# Side-chain replacements in an antibody Fv modelled against an HPr family protein

The target, an HPr family phosphocarrier protein from Bacillaceae: MKVIQSKSFTYKEPINLEKVYQLFNKVKSYQSNLFLCKNGLFTKGKTLVSLVSFFLTLRKGDSFVLILEGIDADQAVEVLADF

The starting antibody Fv: VH: EVQLQESGPSLVKPSQTLSLTCSVTGDSITSNAWSWIRKFPGNKLEYMGYIKNGDKTEYHPSLKSRISITRDTSKNQHYLQLSSVTTEDTATYYCANGNLYYWGEGTLVTVSA VL: DIVLTQSPATLSVTPGDSVSLSCRASQSVEVILHWYQQKSHESPRLLIKYAQMLMSGIPSRFSGSGSGTDFTLSINSVETEDFGMYFCQQAQYSPVTFGGGTKLEIK

Co-folded model of the target and the binder:
């Protein structure tokens, strides 16, 4: 469904905060909402603080999913290609 | 507060085209994608397809040869056309937004000779 | 097409009972699975999106769990207004598909 797009990741190295900030700003330019999911935990990425908090909970080898939901989700998901 | 309402004929003859209208209130149709879903006798739900900005559509593969979803932004309406209907197209038809979070009330369409 | 198999087809319970409804996908849909309630003569109502996120206005007695292929909708202490049909729906792959439903009915 073009209005819901997701990408799965494996956490390999500690993410630097500049990459989280860039993700937040890039996604903010779209109408889509970002959701973050790991091991059954679910967070709406509405604020930079919520994104940073989510990534700070990750350990090496953790799997997580980023979900984009909205009319432009199929365009917004391309932001995740180089993340 | 987004509200959707289906309208159209409740009886259609085999081989004709089923045509339905979805009227949207509480939001502009340009701010979302819009879907059609049908529920057959026996409670089976089938997603039919959607339309979004730029008149871009995606249809269920089994319906692709006979379905058309269109919209009129000035009337804040979107439309379903299903050609060459048979009795197996008898169902309750729903319109919804693109992610299926808001649904219309549904309208029963019976295909019968 | 992704087949969603819901079980049981019918659950007969007394108000106050706790129940679990199963949805199994023919291949992994990760977490992109939603649960709907449809009461008689009403349209479907979204209860839970993305397997576990409870929608605003839905009572906390509803919860969802699972990922991949096996998903569960749980209702703790069923109330009389909960009787009706429950459908799962996946949106990971096109076409979007629904489960066959579970009917929750009074015993």
């Amino acid at each position: 469904m073009k209005v819901i797009q997701s990408k799965s990741f494996t956490y390999k190295e500690p993410i630097n905060l500049e990459k989280v900030y860039q993700l937040f700003n890039k996604v903010k330019s779209y109408q889509s909402n970002l959701f973050l999911c790991k091991n059954g935990l679910f967070t709406k990425g509405k604020t930079l603080v919520s994104l940073v908090s989510f990534f700070l909970t990750l350990r090496k080898g953790d799997s997580f999913v980023l979900i984009l939901e909205g009319i432009d989700a199929d365009q917004a998901v391309e932001v995740l290609a180089d993340f | 507060e987004v509200q959707l309402q289906e309208s159209g004929p409740s009886l259609v003859k085999p081989s004709q085209t089923l045509s339905l209208t979805c009227s949207v209130t509480g939001d502009s149709i340009t701010s979302n994608a819009w879907s059609w879903i049908r529920k057959f006798p026996g409670n089976k739900l089938e997603y039919m397809g959607y339309i979004k900005n730029g008149d871009k559509t995606e249809y269920h593969p089994s319906l692709k040869s006979r379905i058309s979803i269109t919209r009129d932004t000035s009337k804040n309406q979107h439309y379903l056309q299903l050609s060459s209907v048979t009795t197996e197209d008898t169902a309750t038809y729903y319109c919804a937004n693109g992610n299926l979070y808001y649904w219309g009330e549904g309208t029963l369409v019976t295909v019968s000779a | 097409d992704i087949v969603l198999t819901q079980s049981p087809a019918t659950l007969s319970v007394t108000p106050g009972d706790s129940v679990s409804l199963s949805c199994r996908a023919s291949q992994s849909v990760e977490v992109i699975l939603h649960w709907y309630q449809q009461k008689s003569h009403e349209s479907p109502r979204l209860l839970i999106k993305y397997a576990q996120m409870l929608m605003s206005g839905i009572p906390s007695r509803f919860s969802g769990s699972g990922s991949g292929t096996d998903f569960t909708l749980s209702i703790n202490s069923v109330e009389t207004e909960d009787f009706g049909m429950y459908f799962c729906q996946q949106a990971q792959y096109s076409p979007v598909t629904f489960g066959g439903g579970t009917k929750l009915e009074i015993k």

Binder residues carry the prefix H: (heavy chain) or L: (light chain), and target residues carry none. Numbering runs sequentially along each chain and follows no antibody scheme. No experiment underlies what follows: structures and binding outcomes alike are computed predictions.

The site is a strand surface presenting the hydrophobic residues I4, F35, F42, V65 and I67, together with S6, S8 and E69. It extends to the N-terminal residues M1 to V3, loops at G40 and I71, and the helix residue D74. In the starting design, which is the first lead, the light chain covers the strands, while H:Y101 hydrogen-bonds to E69 and H:K52 forms a salt bridge with D74.

## I to L at position L:32

Replacing I with L at position L:32 is predicted to be tolerated, and the current lead stays. This CDR-L1 residue rests against I4 and I67 in either form, suggesting that the patch accepts either branching pattern of an aliphatic side chain. Elsewhere, L:Q52 and L:M53 lose touch with F42 and L:Q92 loses its hydrogen bond to S6, at no evident net cost.

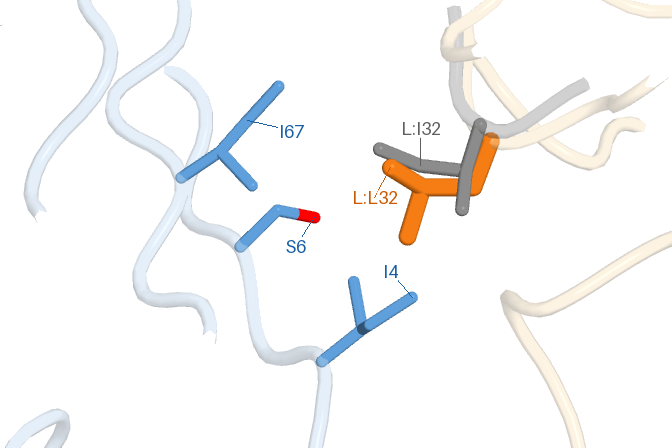
I to L at position L:32 beside I4, S6 and I67, with the old side chain gray, the new one orange and target residues blue. Dashes in these pictures mark polar contacts in a single prediction; the text counts only contacts that most of the models share.

## A to N at position H:33

The candidate with A to N at position H:33 scores far below the current lead and is discarded. The CDR-H1 alanine only grazes V3 and I71, whereas asparagine presses against V3, and L:Q52 parts from F42. A polar amide may be poorly accommodated beside these nonpolar residues, although the contacts hardly explain so large a penalty.

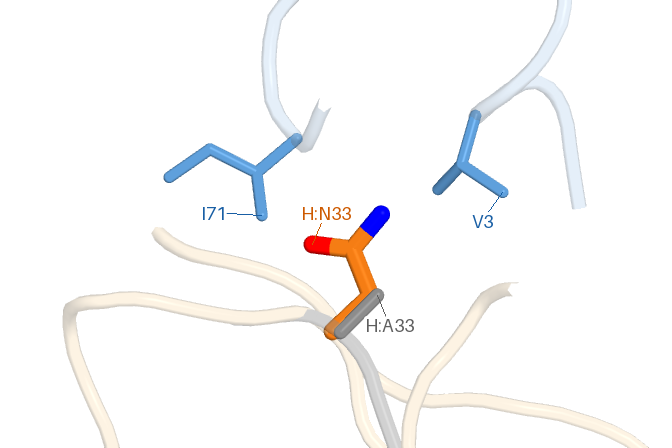
A to N at position H:33, shown with V3 and I71.

## S to N at position H:31, Y to H at position H:50 and Y to S at position L:50

Together, S to N at position H:31, Y to H at position H:50 and Y to S at position L:50 are predicted to impair binding severely, and none is kept. The candidate cannot be placed reliably on the target. In the current lead, H:S31 skims Q31 and I71, and H:Y50 lies against K2. L:Y50 in CDR-L2 does much more, contacting I4, F35, F42 and I67 and hydrogen-bonding to E69. Losing that ring is a plausible cause, but this combination cannot isolate it.

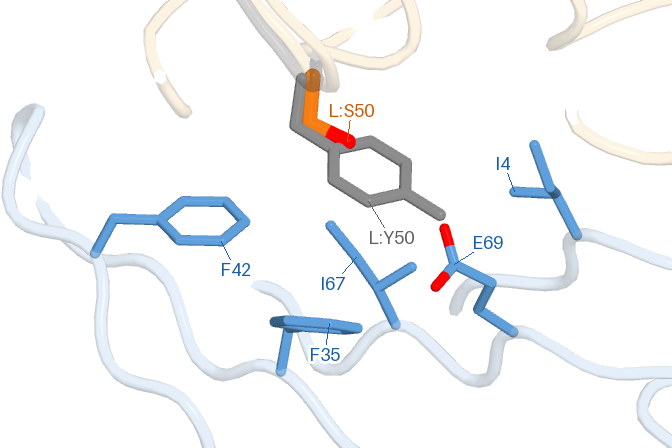
Y to S at position L:50, laid onto the earlier design's pose, with I4, F35, F42, I67 and E69.

## I to S at position L:32

With I to S at position L:32, the Fv is a far poorer predicted binder, and its position on the target becomes uncertain. Serine is small and polar, and presumably cannot cover I4 and I67 as isoleucine and leucine do. The inference is that this position needs hydrophobic bulk, so the isoleucine stays.

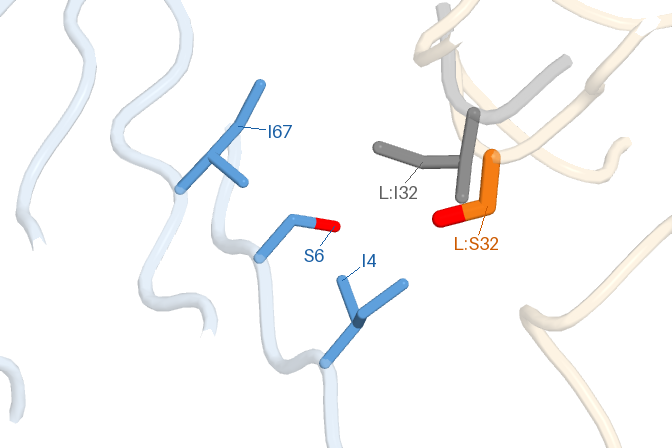
I to S at position L:32, shown with I4, S6 and I67.

## Y to R at position L:50

On its own, Y to R at position L:50 is predicted to be highly damaging, and it is rejected. No dependable binding arrangement emerges. Arginine could in principle pair with E69, but its flexible, charged side chain is probably a poor substitute for a ring among I4, F35, F42 and I67. Tyrosine suits both the hydrophobic patch and the acid at its edge.

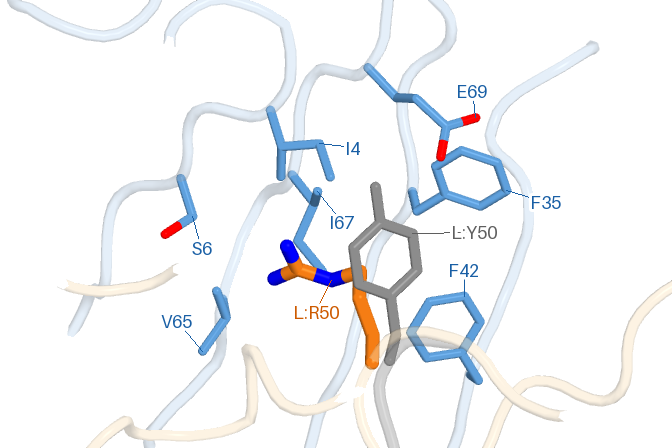
Y to R at position L:50, laid onto the earlier design's pose, with surrounding residues including I4, F35, F42, I67 and E69.

## V to M at position L:96

Changing V to M at position L:96 is predicted to impair binding, so the current lead is unchanged. The CDR-L3 valine sits against M1, whereas methionine makes no persistent contact with the target. Both are hydrophobic, which suggests that the compact, branched shape of valine is what matters here.

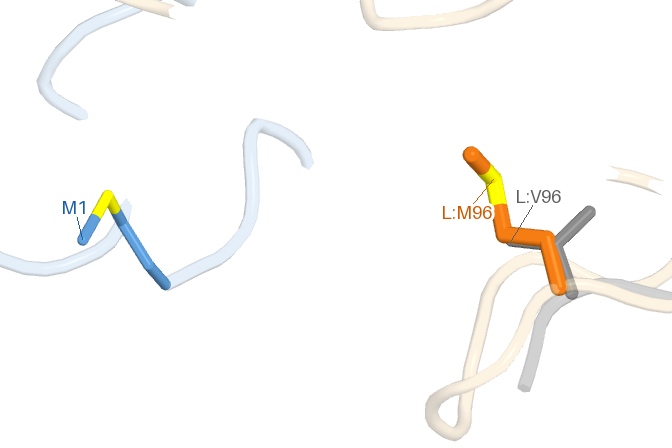
V to M at position L:96, shown with M1.

## N to S at position H:99, E to I at position L:30 and S to L at position L:94

The candidate combining N to S at position H:99, E to I at position L:30 and S to L at position L:94 scores level with the current lead and is not adopted. L:I30 trades a hydrogen bond to S8 for contact with V65, L:L94 reaches K2 where serine only brushed M1, and H:K56 meets M1. However, H:S99 gives up the asparagine's contact with I4, and H:Y101 loses its hold on E69, hydrogen bond included. Gains and losses may be cancelling.

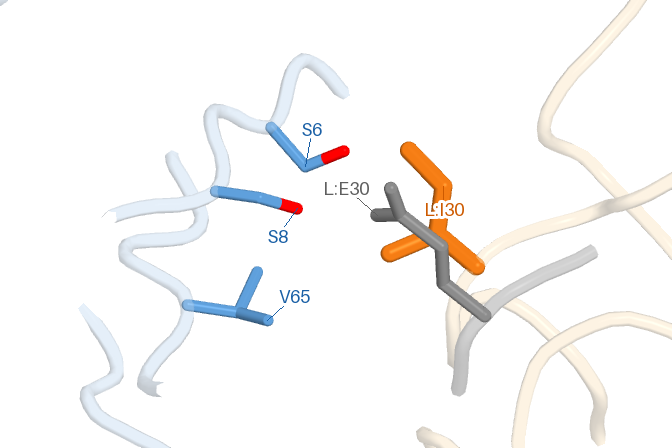
E to I at position L:30, shown with S6, S8 and V65.

## Y to S at position H:50

Replacing Y with S at position H:50 is predicted to improve binding, and this candidate becomes the current lead. The CDR-H2 tyrosine lies against K2, but serine contacts M1, as H:E58 now does too. L:Q52 loses its contact with F42. Removing the bulky ring may give the target's N-terminus room to settle against the heavy chain.

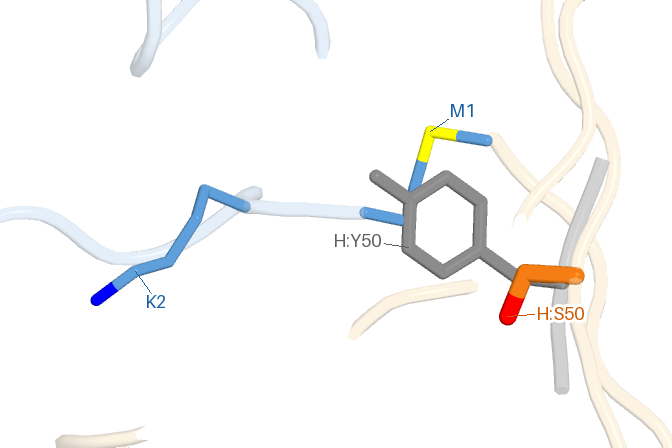
Y to S at position H:50, shown with M1 and K2.

## E to L at position L:30

E to L at position L:30 is predicted to be advantageous and is carried forward. Glutamate hydrogen-bonds to S8, whereas leucine lies across both S8 and V65. In addition, L:V31 gains contact with C37 and L:Q52 returns to F42. Extending the hydrophobic cover seems worth more than an exposed hydrogen bond. Isoleucine also reaches V65, but its accompanying replacements obscure any effect of its own.

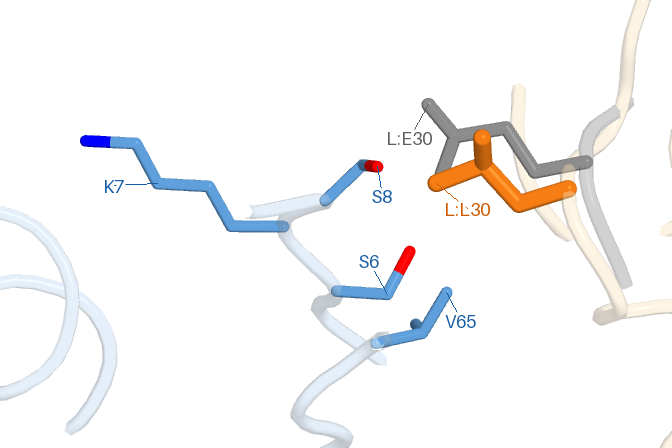
E to L at position L:30, shown with S6, K7, S8 and V65.

## E to Y at position H:58

Predicted binding is essentially unchanged by E to Y at position H:58, and the glutamate is retained. Both side chains lie against M1, and the ring finds no new partner. This CDR-H2 contact appears to depend little on charge or aromatic character.

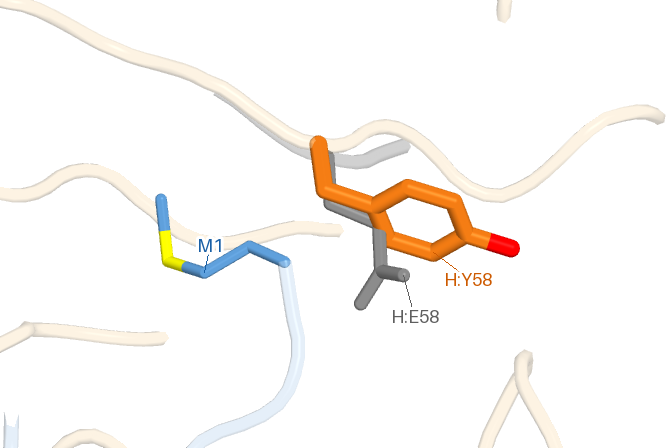
E to Y at position H:58, shown with M1.

## N to Q at position H:32, N to Q at position H:99 and M to V at position L:53

With N to Q at position H:32, N to Q at position H:99 and M to V at position L:53, the Fv is a better predicted binder and takes over as the current lead. In CDR-H3, the longer H:Q99 fits against V3, I4 and E69, which asparagine only skims in the preceding lead. H:32 remains at the fringe of I71, and L:V53 keeps the methionine's contact with F42 but not F35. L:Y50 loses close packing with F35 and E69, and L:Q52 with G40. The reach of H:Q99 is an attractive explanation, but the credit belongs to the set.

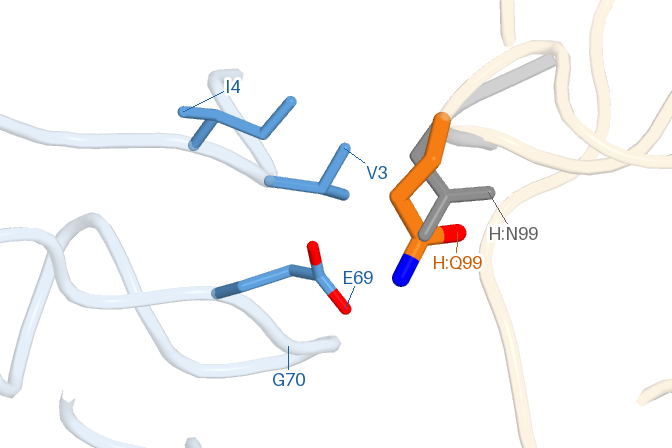
N to Q at position H:99, shown with V3, I4, E69 and G70.

## Q to A at position L:52

The replacement of Q with A at position L:52 is predicted to be neutral and is not taken up. Glutamine rests on F42, while alanine has no lasting target contact. This CDR-L2 interaction, which comes and goes among earlier candidates, probably contributes little.

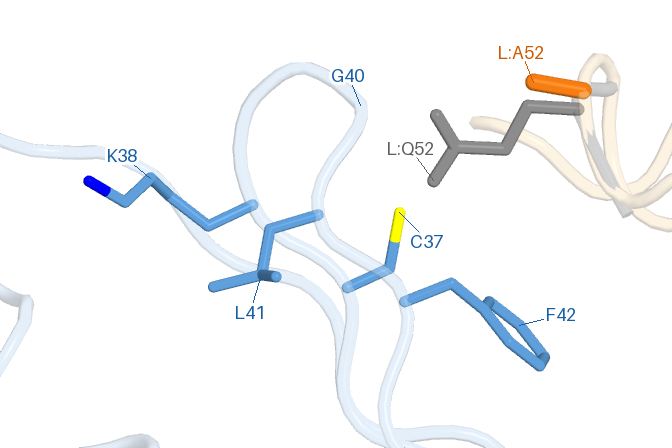
Q to A at position L:52, shown with C37, K38, G40, L41 and F42.

## G to W at position H:98

G to W at position H:98 scores below the current lead, so glycine stays. Glycine scarcely reaches V3, whereas tryptophan spreads over V3, E69, G70 and I71, and L:Y50 regains packing with E69. Yet H:Q99 loses V3 and I4, and H:Y101 no longer lies closely against E69. The large ring appears to make its contacts by displacing its CDR-H3 neighbours, so a broader footprint for one residue need not help the interface.

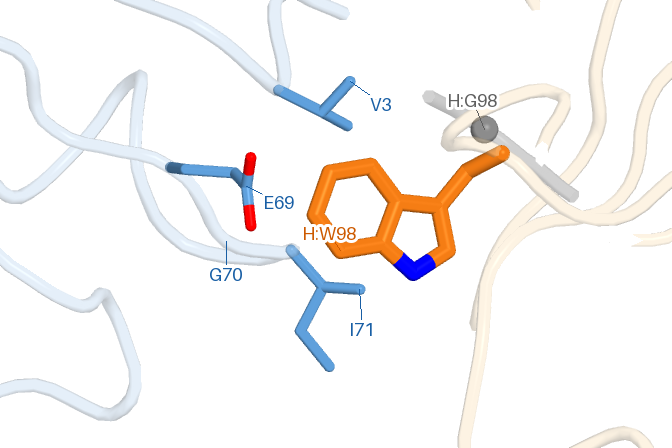
G to W at position H:98, shown with V3, E69, G70 and I71.

## S to K at position H:31

Changing S to K at position H:31 makes no appreciable difference to predicted binding, and the current lead stands. Both residues merely brush I71. At this peripheral CDR-H1 position, the added length and charge apparently find nothing to engage.

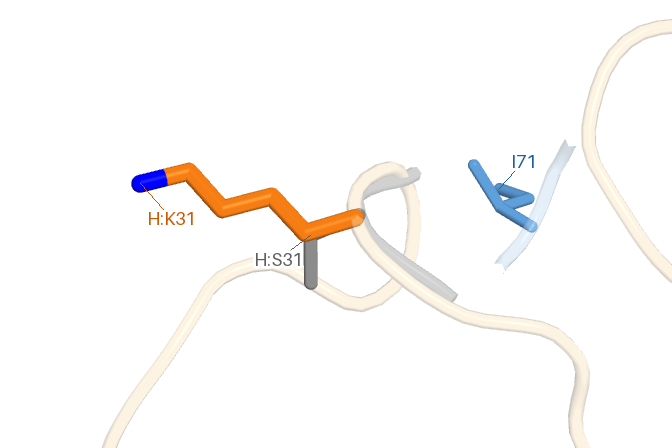
S to K at position H:31, shown with I71.

## Q to N at position H:32, G to A at position H:98 and Q to R at position L:52

Combined, Q to N at position H:32, G to A at position H:98 and Q to R at position L:52 are predicted to be tolerated, without displacing the current lead. H:32 stays marginal to I71 in either form. H:A98 firms up the contact with V3 without the losses seen with tryptophan. L:R52 leaves F42 to lie against G40 and hydrogen-bond to its backbone. The result fits permissive positions at H:32 and L:52, although opposing effects cannot be excluded.

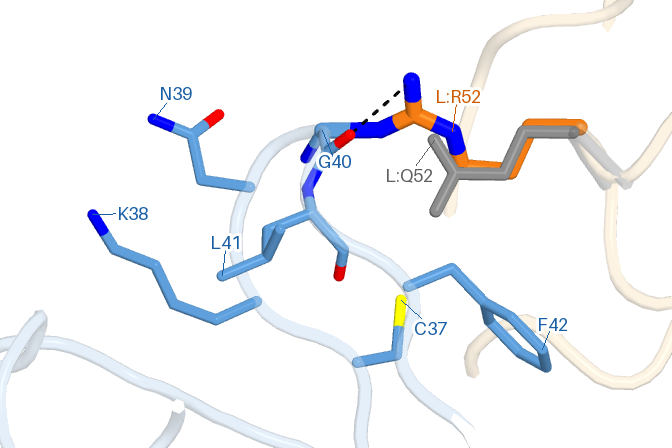
Q to R at position L:52, with surrounding residues including K38, G40 and F42.

## The resulting design

The best design overall: VH: EVQLQESGPSLVKPSQTLSLTCSVTGDSITSQAWSWIRKFPGNKLEYMGSIKNGDKTEYHPSLKSRISITRDTSKNQHYLQLSSVTTEDTATYYCANGQLYYWGEGTLVTVSA VL: DIVLTQSPATLSVTPGDSVSLSCRASQSVLVILHWYQQKSHESPRLLIKYAQVLMSGIPSRFSGSGSGTDFTLSINSVETEDFGMYFCQQAQYSPVTFGGGTKLEIK

It carries Y to S at position H:50, E to L at position L:30, N to Q at positions H:32 and H:99, and M to V at position L:53. It is a far better predicted binder than the starting Fv, and its interface is modelled with confidence.

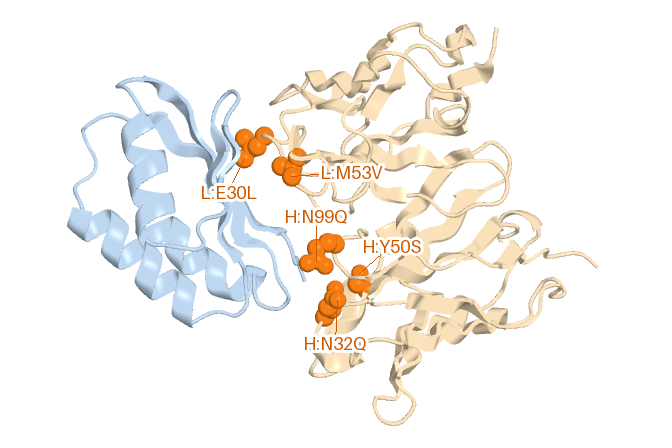
The whole final complex, with the target pale blue, the binder pale orange and side chains that differ from the start as orange spheres.

## What the target asks of a binder

The predictions favor hydrophobic cover of the strand surface: isoleucine or leucine at L:32 over I4 and I67, leucine at L:30 reaching V65, and tyrosine at L:50 spanning I4, F42 and I67 while hydrogen-bonding to E69. Around this core, the final model retains hydrogen bonds from H:Y101 to E69 and from L:Q92 to S6, and the salt bridge between H:K52 and D74, though none of these is tested directly.

Near the target's N-terminus, the predictions favor compact residues, with serine at H:50, valine at L:96, alanine at H:33 and glycine, or perhaps alanine, at H:98. Glutamine at H:99 and valine at L:53 are supported only as part of a combination, while H:31, H:58, L:52 and probably H:32 allow some variation. The replacements to avoid are those that put a small polar residue at L:32, remove the ring at L:50, or add bulk at H:33, H:98 or L:96.